# Side-chain changes in a minibinder against a Bacillales ankyrin repeat protein

The target is an ankyrin repeat domain-containing protein from Bacillales.

Target sequence: MQIDLVARIGTKDEFYNLFRDGDEKKLFEGLPLIFYAAANTNPEVRYEICNFLLDRNVDVKALNKENQSILHIILGQAEQDVRKLTDLCKRLIDKGADINVIDRRKTVALKSILAMKYTDAELAPLYDLWFSQPYVELNIRDKWGLTPIEFAKKFPYRDDVVKRMMTNV

Starting binder sequence: NILLAAIEFALQRFSDPDVRRALEQLRRALQSSSENSEDEQEIFEDFQEIVRDFMGPEMFAEELQR

A model of the two together, with the target as the first chain:
Amino acid sequence: MQIDLVARIGTKDEFYNLFRDGDEKKLFEGLPLIFYAAANTNPEVRYEICNFLLDRNVDVKALNKENQSILHIILGQAEQDVRKLTDLCKRLIDKGADINVIDRRKTVALKSILAMKYTDAELAPLYDLWFSQPYVELNIRDKWGLTPIEFAKKFPYRDDVVKRMMTNV
Amino acid sequence: NILLAAIEFALQRFSDPDVRRALEQLRRALQSSSENSEDEQEIFEDFQEIVRDFMGPEMFAEELQR
């Protein structure tokens, strides 16, 4: 089994058994290995492998064929530990990941945060991280004609983040 | 067509005008499709996105009342 597939669907032990120094710098269909780890559906494996690869100074700014950033991929996963997610996102942003990349559906990664099945209180650390950035793109309409604010307003449990977004327009 | 039936089922469940408009756009795109597999795959991915984003919030909001 190839290392890129093991990063995406494998266990921690399977990954470390196969991983060799330099694999973190290789490209697999144009993407570095951390992009495959970011797509692992098991959050503990995802965070462990992503953080391991970040310790090795890898490229976090690549875009996939759907024009998604690594933040789109990580934030699109259903199961999250918000504290570990926030820490990982901060590391990615510090290494140059752009929170404002617009994918082929005309969406920014923020939309994935707004769609998460966690309360505004639970997501507050992630909101703090996002809105501490110099610029947050709030004006792009997605494929369905909705800005991030308009999208968030569809949900009754998003009043806090809507208020926060409105003070940053 | 299984995807068409799924879209029509979703239209029976959603009342939000923007969600319904998105689903109706997908239905129209699918009905005008000439069986181009790339077009149908894109419609399917769009449909999955809508269902993921909007079907789950009603269930999640109900869980918060426990």
């Amino acid at each position: 089994m190839q290392i890129d597939l093991v990063a995406r669907i494998g266990t921690k032990d399977e990954f470390y058994n196969l991983f060799r120094d330099g694999d973190e710098k290789k490209l697999f269909e144009g993407l570095p290995l951390i992009f495959y780890a970011a797509a692992n559906t098991n959050p503990e494996v995802r965070y462990e492998i992503c953080n391991f690869l970040l310790d090795r100074n890898v490229d976090v700014k690549a875009l996939n064929k759907e024009n998604q950033s690594i933040l789109h991929i990580i934030l699109g996963q259903a199961e999250q530990d918000v504290r570990k997610l926030t820490d990982l996102c901060k590391r990615l942003i510090d290494k140059g990941a752009d929170i404002n990349v617009i994918d082929r559906r005309k969406t920014v990664a923020l939309k994935s945060i707004l769609a998460m099945k966690y309360t505004d209180a639970e997501l507050a650390p992630l909101y703090d991280l996002w809105f501490s950035q110099p610029y947050v793109e709030l004006n792009i309409r997605d494929k369905w004609g909705l800005t991030p604010i308009e999208f968030a307003k569809k949900f009754p449990y998003r009043d806090d983040v809507v208020k926060r977004m409105m003070t940053n327009v | 067509n299984i995807l068409l039936a799924a879209i029509e089922f979703a239209l029976q469940r959603f009342s939000d005008p923007d969600v319904r408009r998105a689903l109706e756009q997908l239905r129209r795109a699918l009905q005008s499709s000439s069986e181009n597999s790339e077009d149908e795959q894109e419609i399917f991915e769009d449909f999955q996105e809508i269902v993921r984003d909007f079907m789950g919030p009603e269930m999640f909001a109900e869980e918060l009342q426990r």

All structures and outcomes below are computed predictions of the interface, and none is a laboratory measurement.

(1) The first mutant combines D18→N, L26→K and L64→I. In the starting binder, D18 lies against target L146 and forms a salt bridge with K154, L26 rests on target W144, and L64 touches target T119 and Y157. The mutant is far inferior by the score and has no reliable binding pose. A lost charge pair or a lysine beside the tryptophan could be responsible, but the three changes cannot be separated.

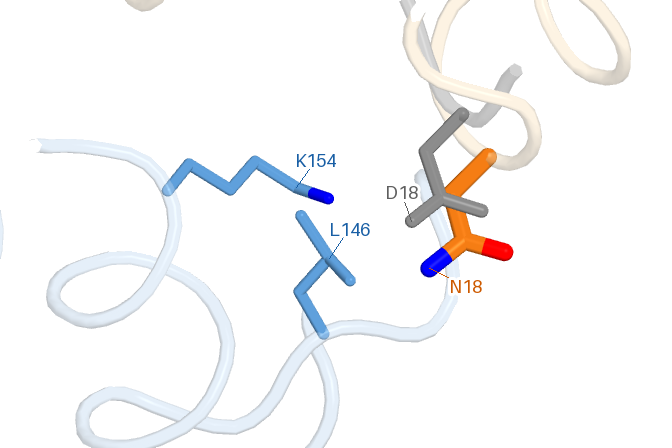
D18→N near target L146 and K154, with the old side chain in gray, the new one in orange and target residues in blue. Here and below, any dashes link polar atoms that lie close in one sampled model; the text counts only contacts that most of the models share.

(2) L26→F replaces a helix 2 leucine that touches target W144. The change is predicted to be deleterious. The binder cannot be placed with confidence, perhaps because a rigid ring does not fit the space that leucine fills.

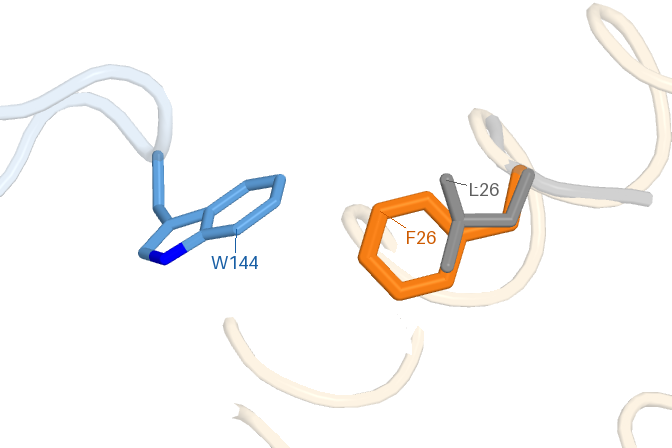
L26→F beside target W144.

(3) A22→K alters another helix 2 residue that rests on target W144. This mutant comes out far behind in the prediction, again without a dependable pose. Alanine probably allows a close approach to the tryptophan that a long, charged side chain obstructs.

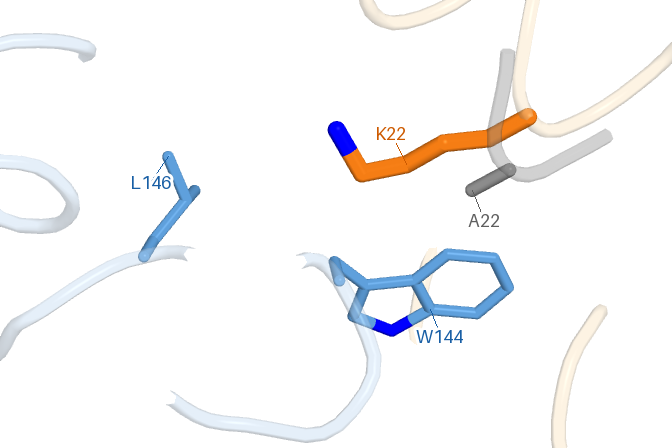
A22→K with target W144 and L146.

(4) E42→I, D46→V and F54→Y are made together in helix 3. E42 pairs with target K143, D46 pairs with R105 and K143 and touches W144, and F54 lies against F151, K154 and F155. By the score, the mutant is inferior. The binder docks differently: I42 and V46 move onto the target patch around F151 and F155, while Y54 hydrogen-bonds to target E79. Trading two acids for hydrophobic residues may remove the charge pairs that hold the helix in register.

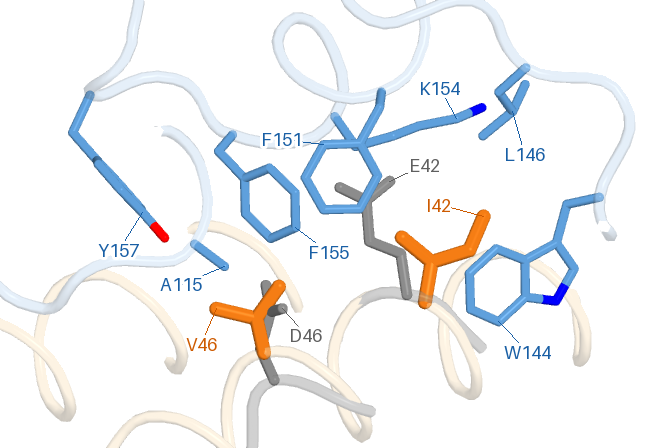
D46→V and E42→I near target W144, F151 and F155, with the old binder laid onto the new pose.

(5) D46→Q and F60→R replace the aspartate that bridges target R105 and K143 and a ring that touches target K117, Y118, T119 and Y157. The pair is predicted to be strongly deleterious. No trustworthy pose emerges. Glutamine cannot form salt bridges, and arginine brings positive charge near target K117, so either change could contribute.

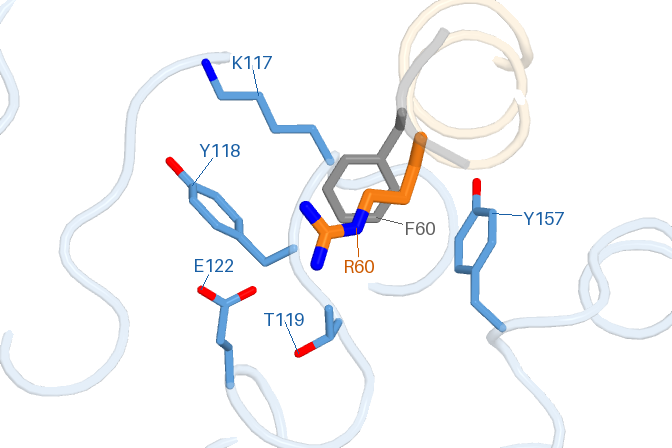
F60→R among target K117, Y118, T119 and Y157.

(6) The next mutant carries D53→M and F54→Y. D53 pairs with target K111 and touches F151, while F54 contacts target F151, K154 and F155. The mutant comes out ahead and becomes the parent sequence. M53 lies against target K111, A115 and F151, and Y54 retains F151 and K154. Binder D46 gains a salt bridge to target R104, while E49 loses its two. Nonpolar packing may suit position 53 better than a charge pair, although neither change is tested alone.

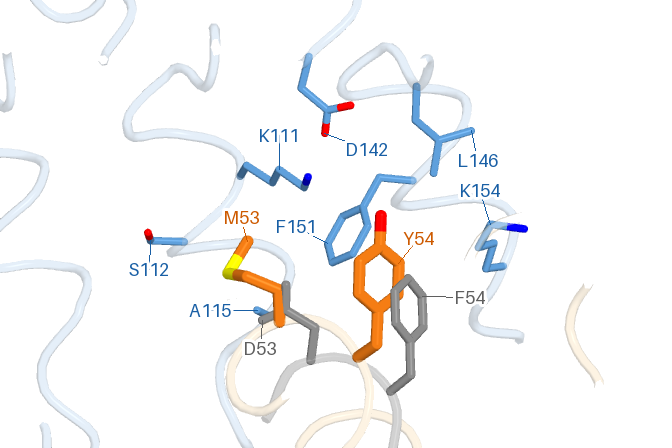
D53→M and F54→Y with target K111, A115, F151 and K154.

(7) A22→F and M53→F put rings where alanine touches target W144 and methionine touches target K111, A115 and F151. The result is inferior to the parent sequence by the score. F22 adds target L146, which binder D18 gives up, and F53 keeps the partners of methionine. The extra bulk may disturb the fit, but the contacts offer no clear explanation.

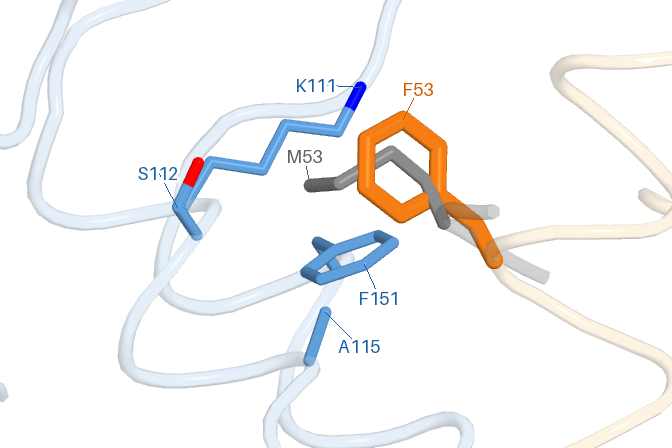
M53→F with target K111, S112, A115 and F151.

(8) Y54→M removes the ring that lies against target F151 and K154. The mutant falls far behind in the prediction. It lacks a credible pose, which suggests that this site needs the broad, rigid face of an aromatic residue, and that hydrophobicity alone is insufficient.

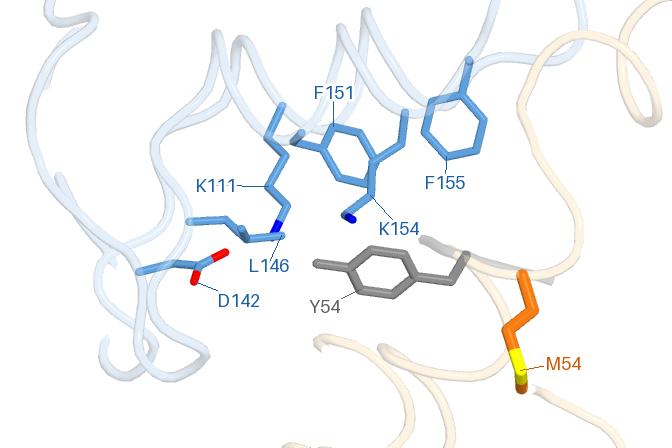
Y54→M near target F151, K154 and F155, with the mutant laid onto the earlier design's pose.

(9) A61→L enlarges a helix 3 residue that touches only target Y157. The change is predicted to be beneficial and joins the parent sequence. Leucine reaches target P156 as well as Y157, probably covering nonpolar loop surface that alanine leaves exposed.

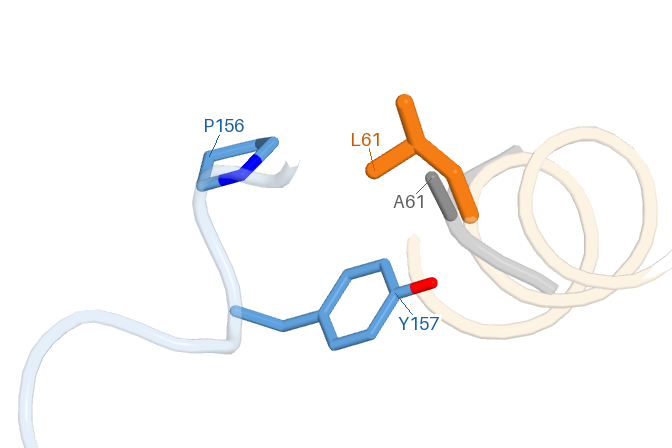
A61→L against target P156 and Y157.

(10) P57→N replaces a proline that rests on target A115 and F155 and makes a backbone hydrogen bond to Y157. The change is predicted to be neutral and is not kept. N57 hydrogen-bonds to target K117 and Y157 and still touches F155, but contact with A115 is lost. The polar gains may simply offset the lost packing.

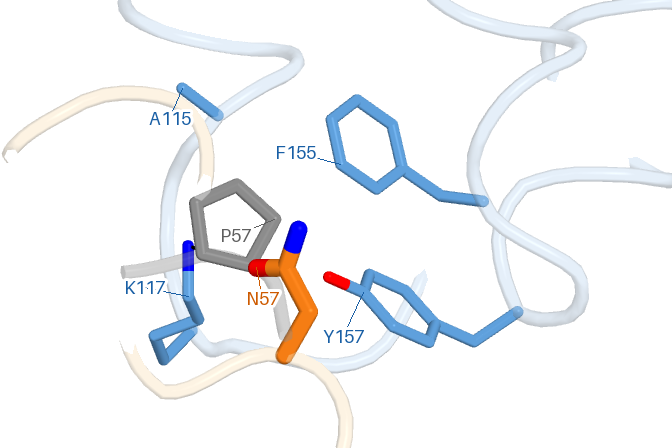
P57→N with target A115, K117, F155 and Y157.

(11) This mutant combines Q25→M, E49→Y and E58→F. Q25 only grazes target K143 and W144, E49 touches R105, and E58 has no consistent partner. The mutant is superior by the score, and all three changes enter the parent sequence. M25 rests on target W144, Y49 contacts R105, T107 and W144 with a hydrogen bond to T107, and F58 covers K154 and F155. Binder Y54 trades target F151 and K154 for W144 and a hydrogen bond to D142. Fuller burial of the target's aromatic rings is a likely benefit, though no single change can be credited.

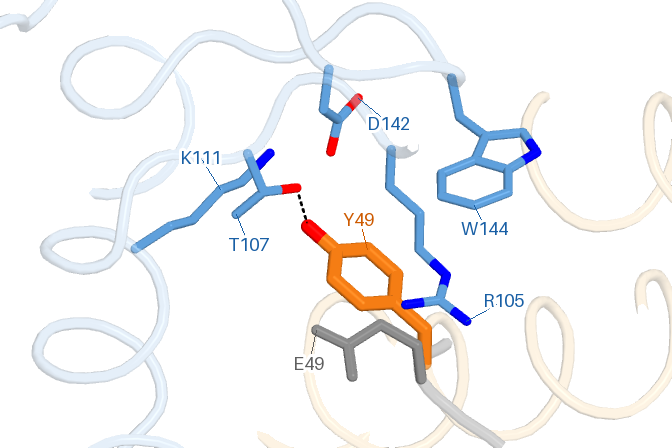
E49→Y with target R105, T107 and W144.

(12) D16→H, A22→V and D46→E are introduced together. D16 pairs with target K154, A22 touches W144, and D46 touches W144 while bridging R104, R105 and K143. The prediction puts this mutant far behind. H16 finds no lasting partner, V22 stays on W144, and E46 keeps R105 and K143 but loses R104 and W144. Binder E42 also loses target R104. The thinner network of salt bridges is a plausible cause, and crowding by valine may add to it.

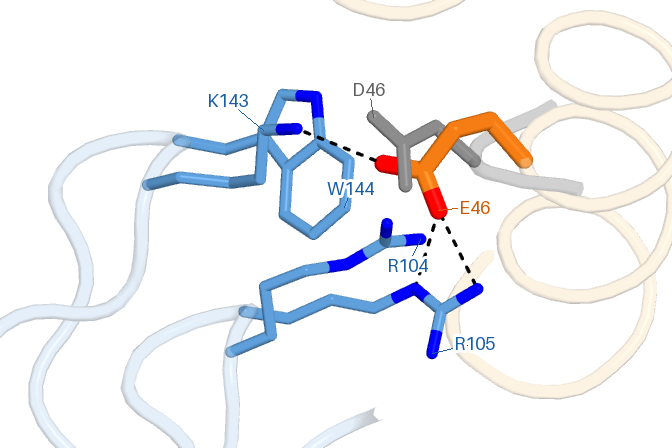
D46→E with target R104, R105, K143 and W144.

(13) F44→A is paired with P57→N. F44 has no regular contact with the target, whereas P57 now touches target A115, F151 and F155 and bonds to Y157 through the backbone. The combination is predicted to be strongly deleterious. N57 adds hydrogen bonds to target Y157 and the A115 backbone, but binder Y49 loses target T107 and binder R52 loses target S112. A44 remains out of contact, so any harm from it may arise within the binder's own fold.

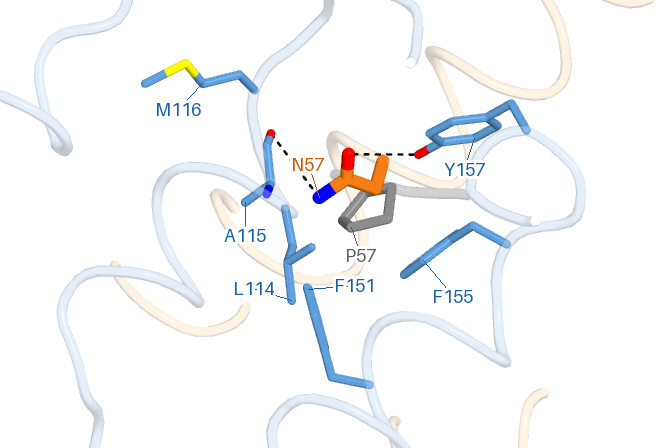
P57→N with target A115, F151, F155 and Y157.

(14) E45→D accompanies P57→N. E45 sits near the like-charged target E66, and P57 rests on target A115, F151 and F155. The mutant comes out behind the parent sequence. D45 remains close to E66, so shortening the acid apparently does not relieve the repulsion. N57 hydrogen-bonds to target K117 and the L114 backbone, while the binder's bonds to T107 and S112 again disappear.

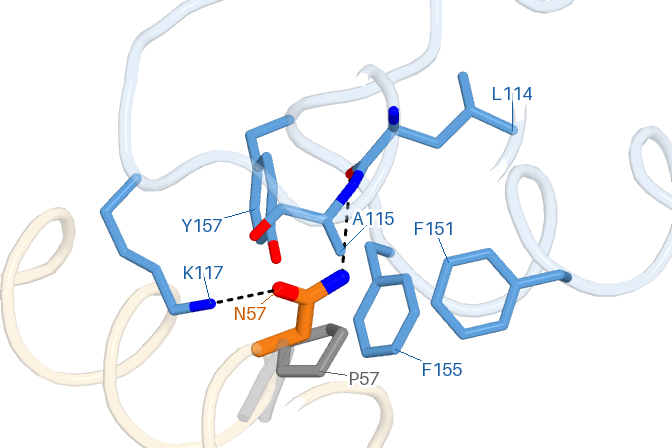
P57→N with target L114, K117, F155 and Y157.

(15) D46→W and E63→Y replace the aspartate held among target R104, R105, K143 and W144 and a glutamate that only brushes target K117. By the score, the mutant is far inferior. Its placement on the target is uncertain. A bulky, uncharged ring in the basic cluster is the likelier cause, though Y63 is not tested separately.

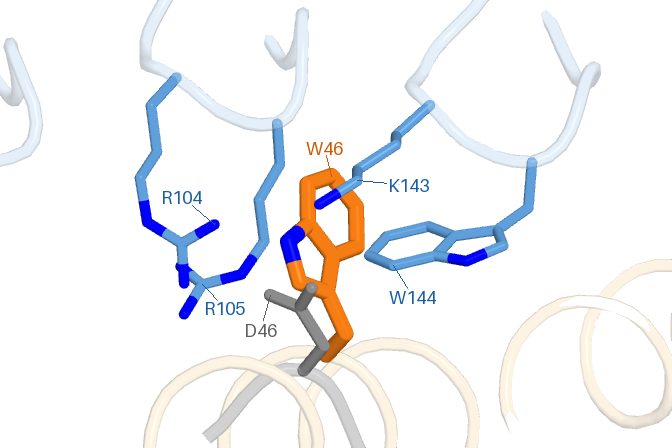
D46→W near target R104, R105, K143 and W144, with the mutant laid onto the earlier design's pose.

(16) R21→N and E42→I alter an arginine that hydrogen-bonds to the target W144 backbone and a glutamate that pairs with target R104. The mutant is about level in the prediction, and the parent sequence stands. N21 preserves the backbone bond, while I42 scarcely reaches R104. The salt bridge at position 42 thus appears dispensable here, perhaps because binder D46 also engages that arginine.

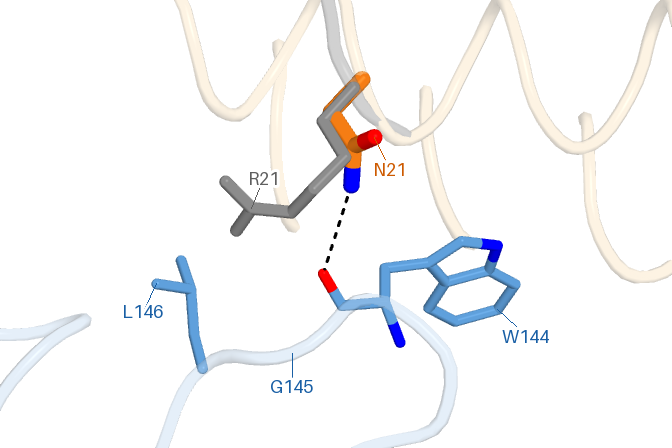
R21→N with target W144, G145 and L146.

(17) P57→N is made alone, replacing the proline on target A115, F151 and F155. In this parent sequence it is predicted to be deleterious. N57 hydrogen-bonds to target Y157 and the L114 backbone, but leaves F151. As in mutants 13 and 14, binder Y49 loses target T107 and binder R52 loses target S112. Asparagine may shift helix 3 enough to break the Y49 contact, which did not yet exist when the same change was neutral in mutant 10.

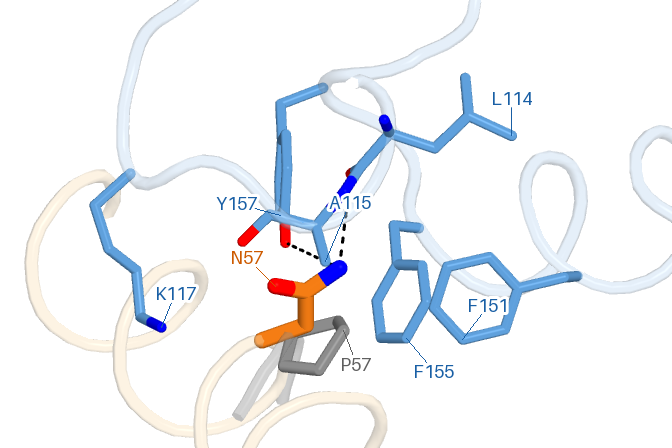
P57→N with target L114, A115, F155 and Y157.

The best design is mutant 11, which carries Q25→M, E49→Y, D53→M, F54→Y, E58→F and A61→L. It is far superior to the starting binder by the score, and its interface is predicted with confidence.

Final binder sequence: NILLAAIEFALQRFSDPDVRRALEMLRRALQSSSENSEDEQEIFEDFQYIVRMYMGPFMFLEELQR

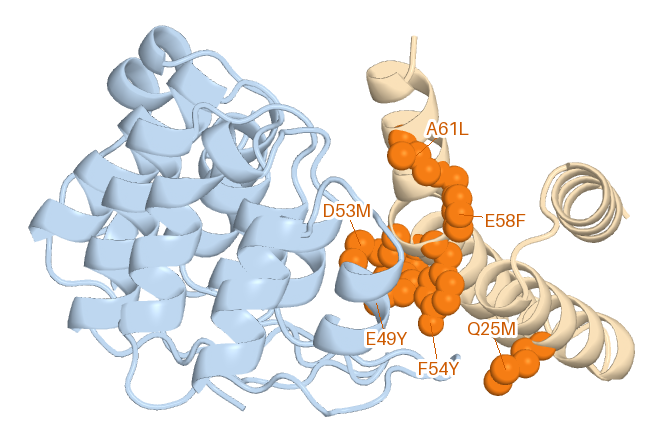
The final complex, with the target in pale blue, the binder in pale orange and side chains that differ from the start as orange spheres.

The predictions favor a binder that surrounds target W144 with a small alanine at 22, methionine at 25, isoleucine at 50 and tyrosines at 49 and 54. They also favor nonpolar cover from target A115 across to F155, P156 and Y157, supplied by binder M53, P57, F58, F60 and L61. Single changes give the clearest support for alanine at 22, leucine at 26, an aromatic ring at 54, leucine at 61 and, in the final setting, proline at 57.

The target's basic residues are best met by acids in these models, with binder D46 facing R104, R105 and K143, and D16 and D18 facing K154. Every mutant that replaces one of these three comes out behind, although each carries other changes too. Positions 21 and 42 appear more tolerant. The predictions argue against enlarging 22 or 26, removing the ring at 54, disturbing D46, or exchanging the proline at 57 for extra hydrogen bonds.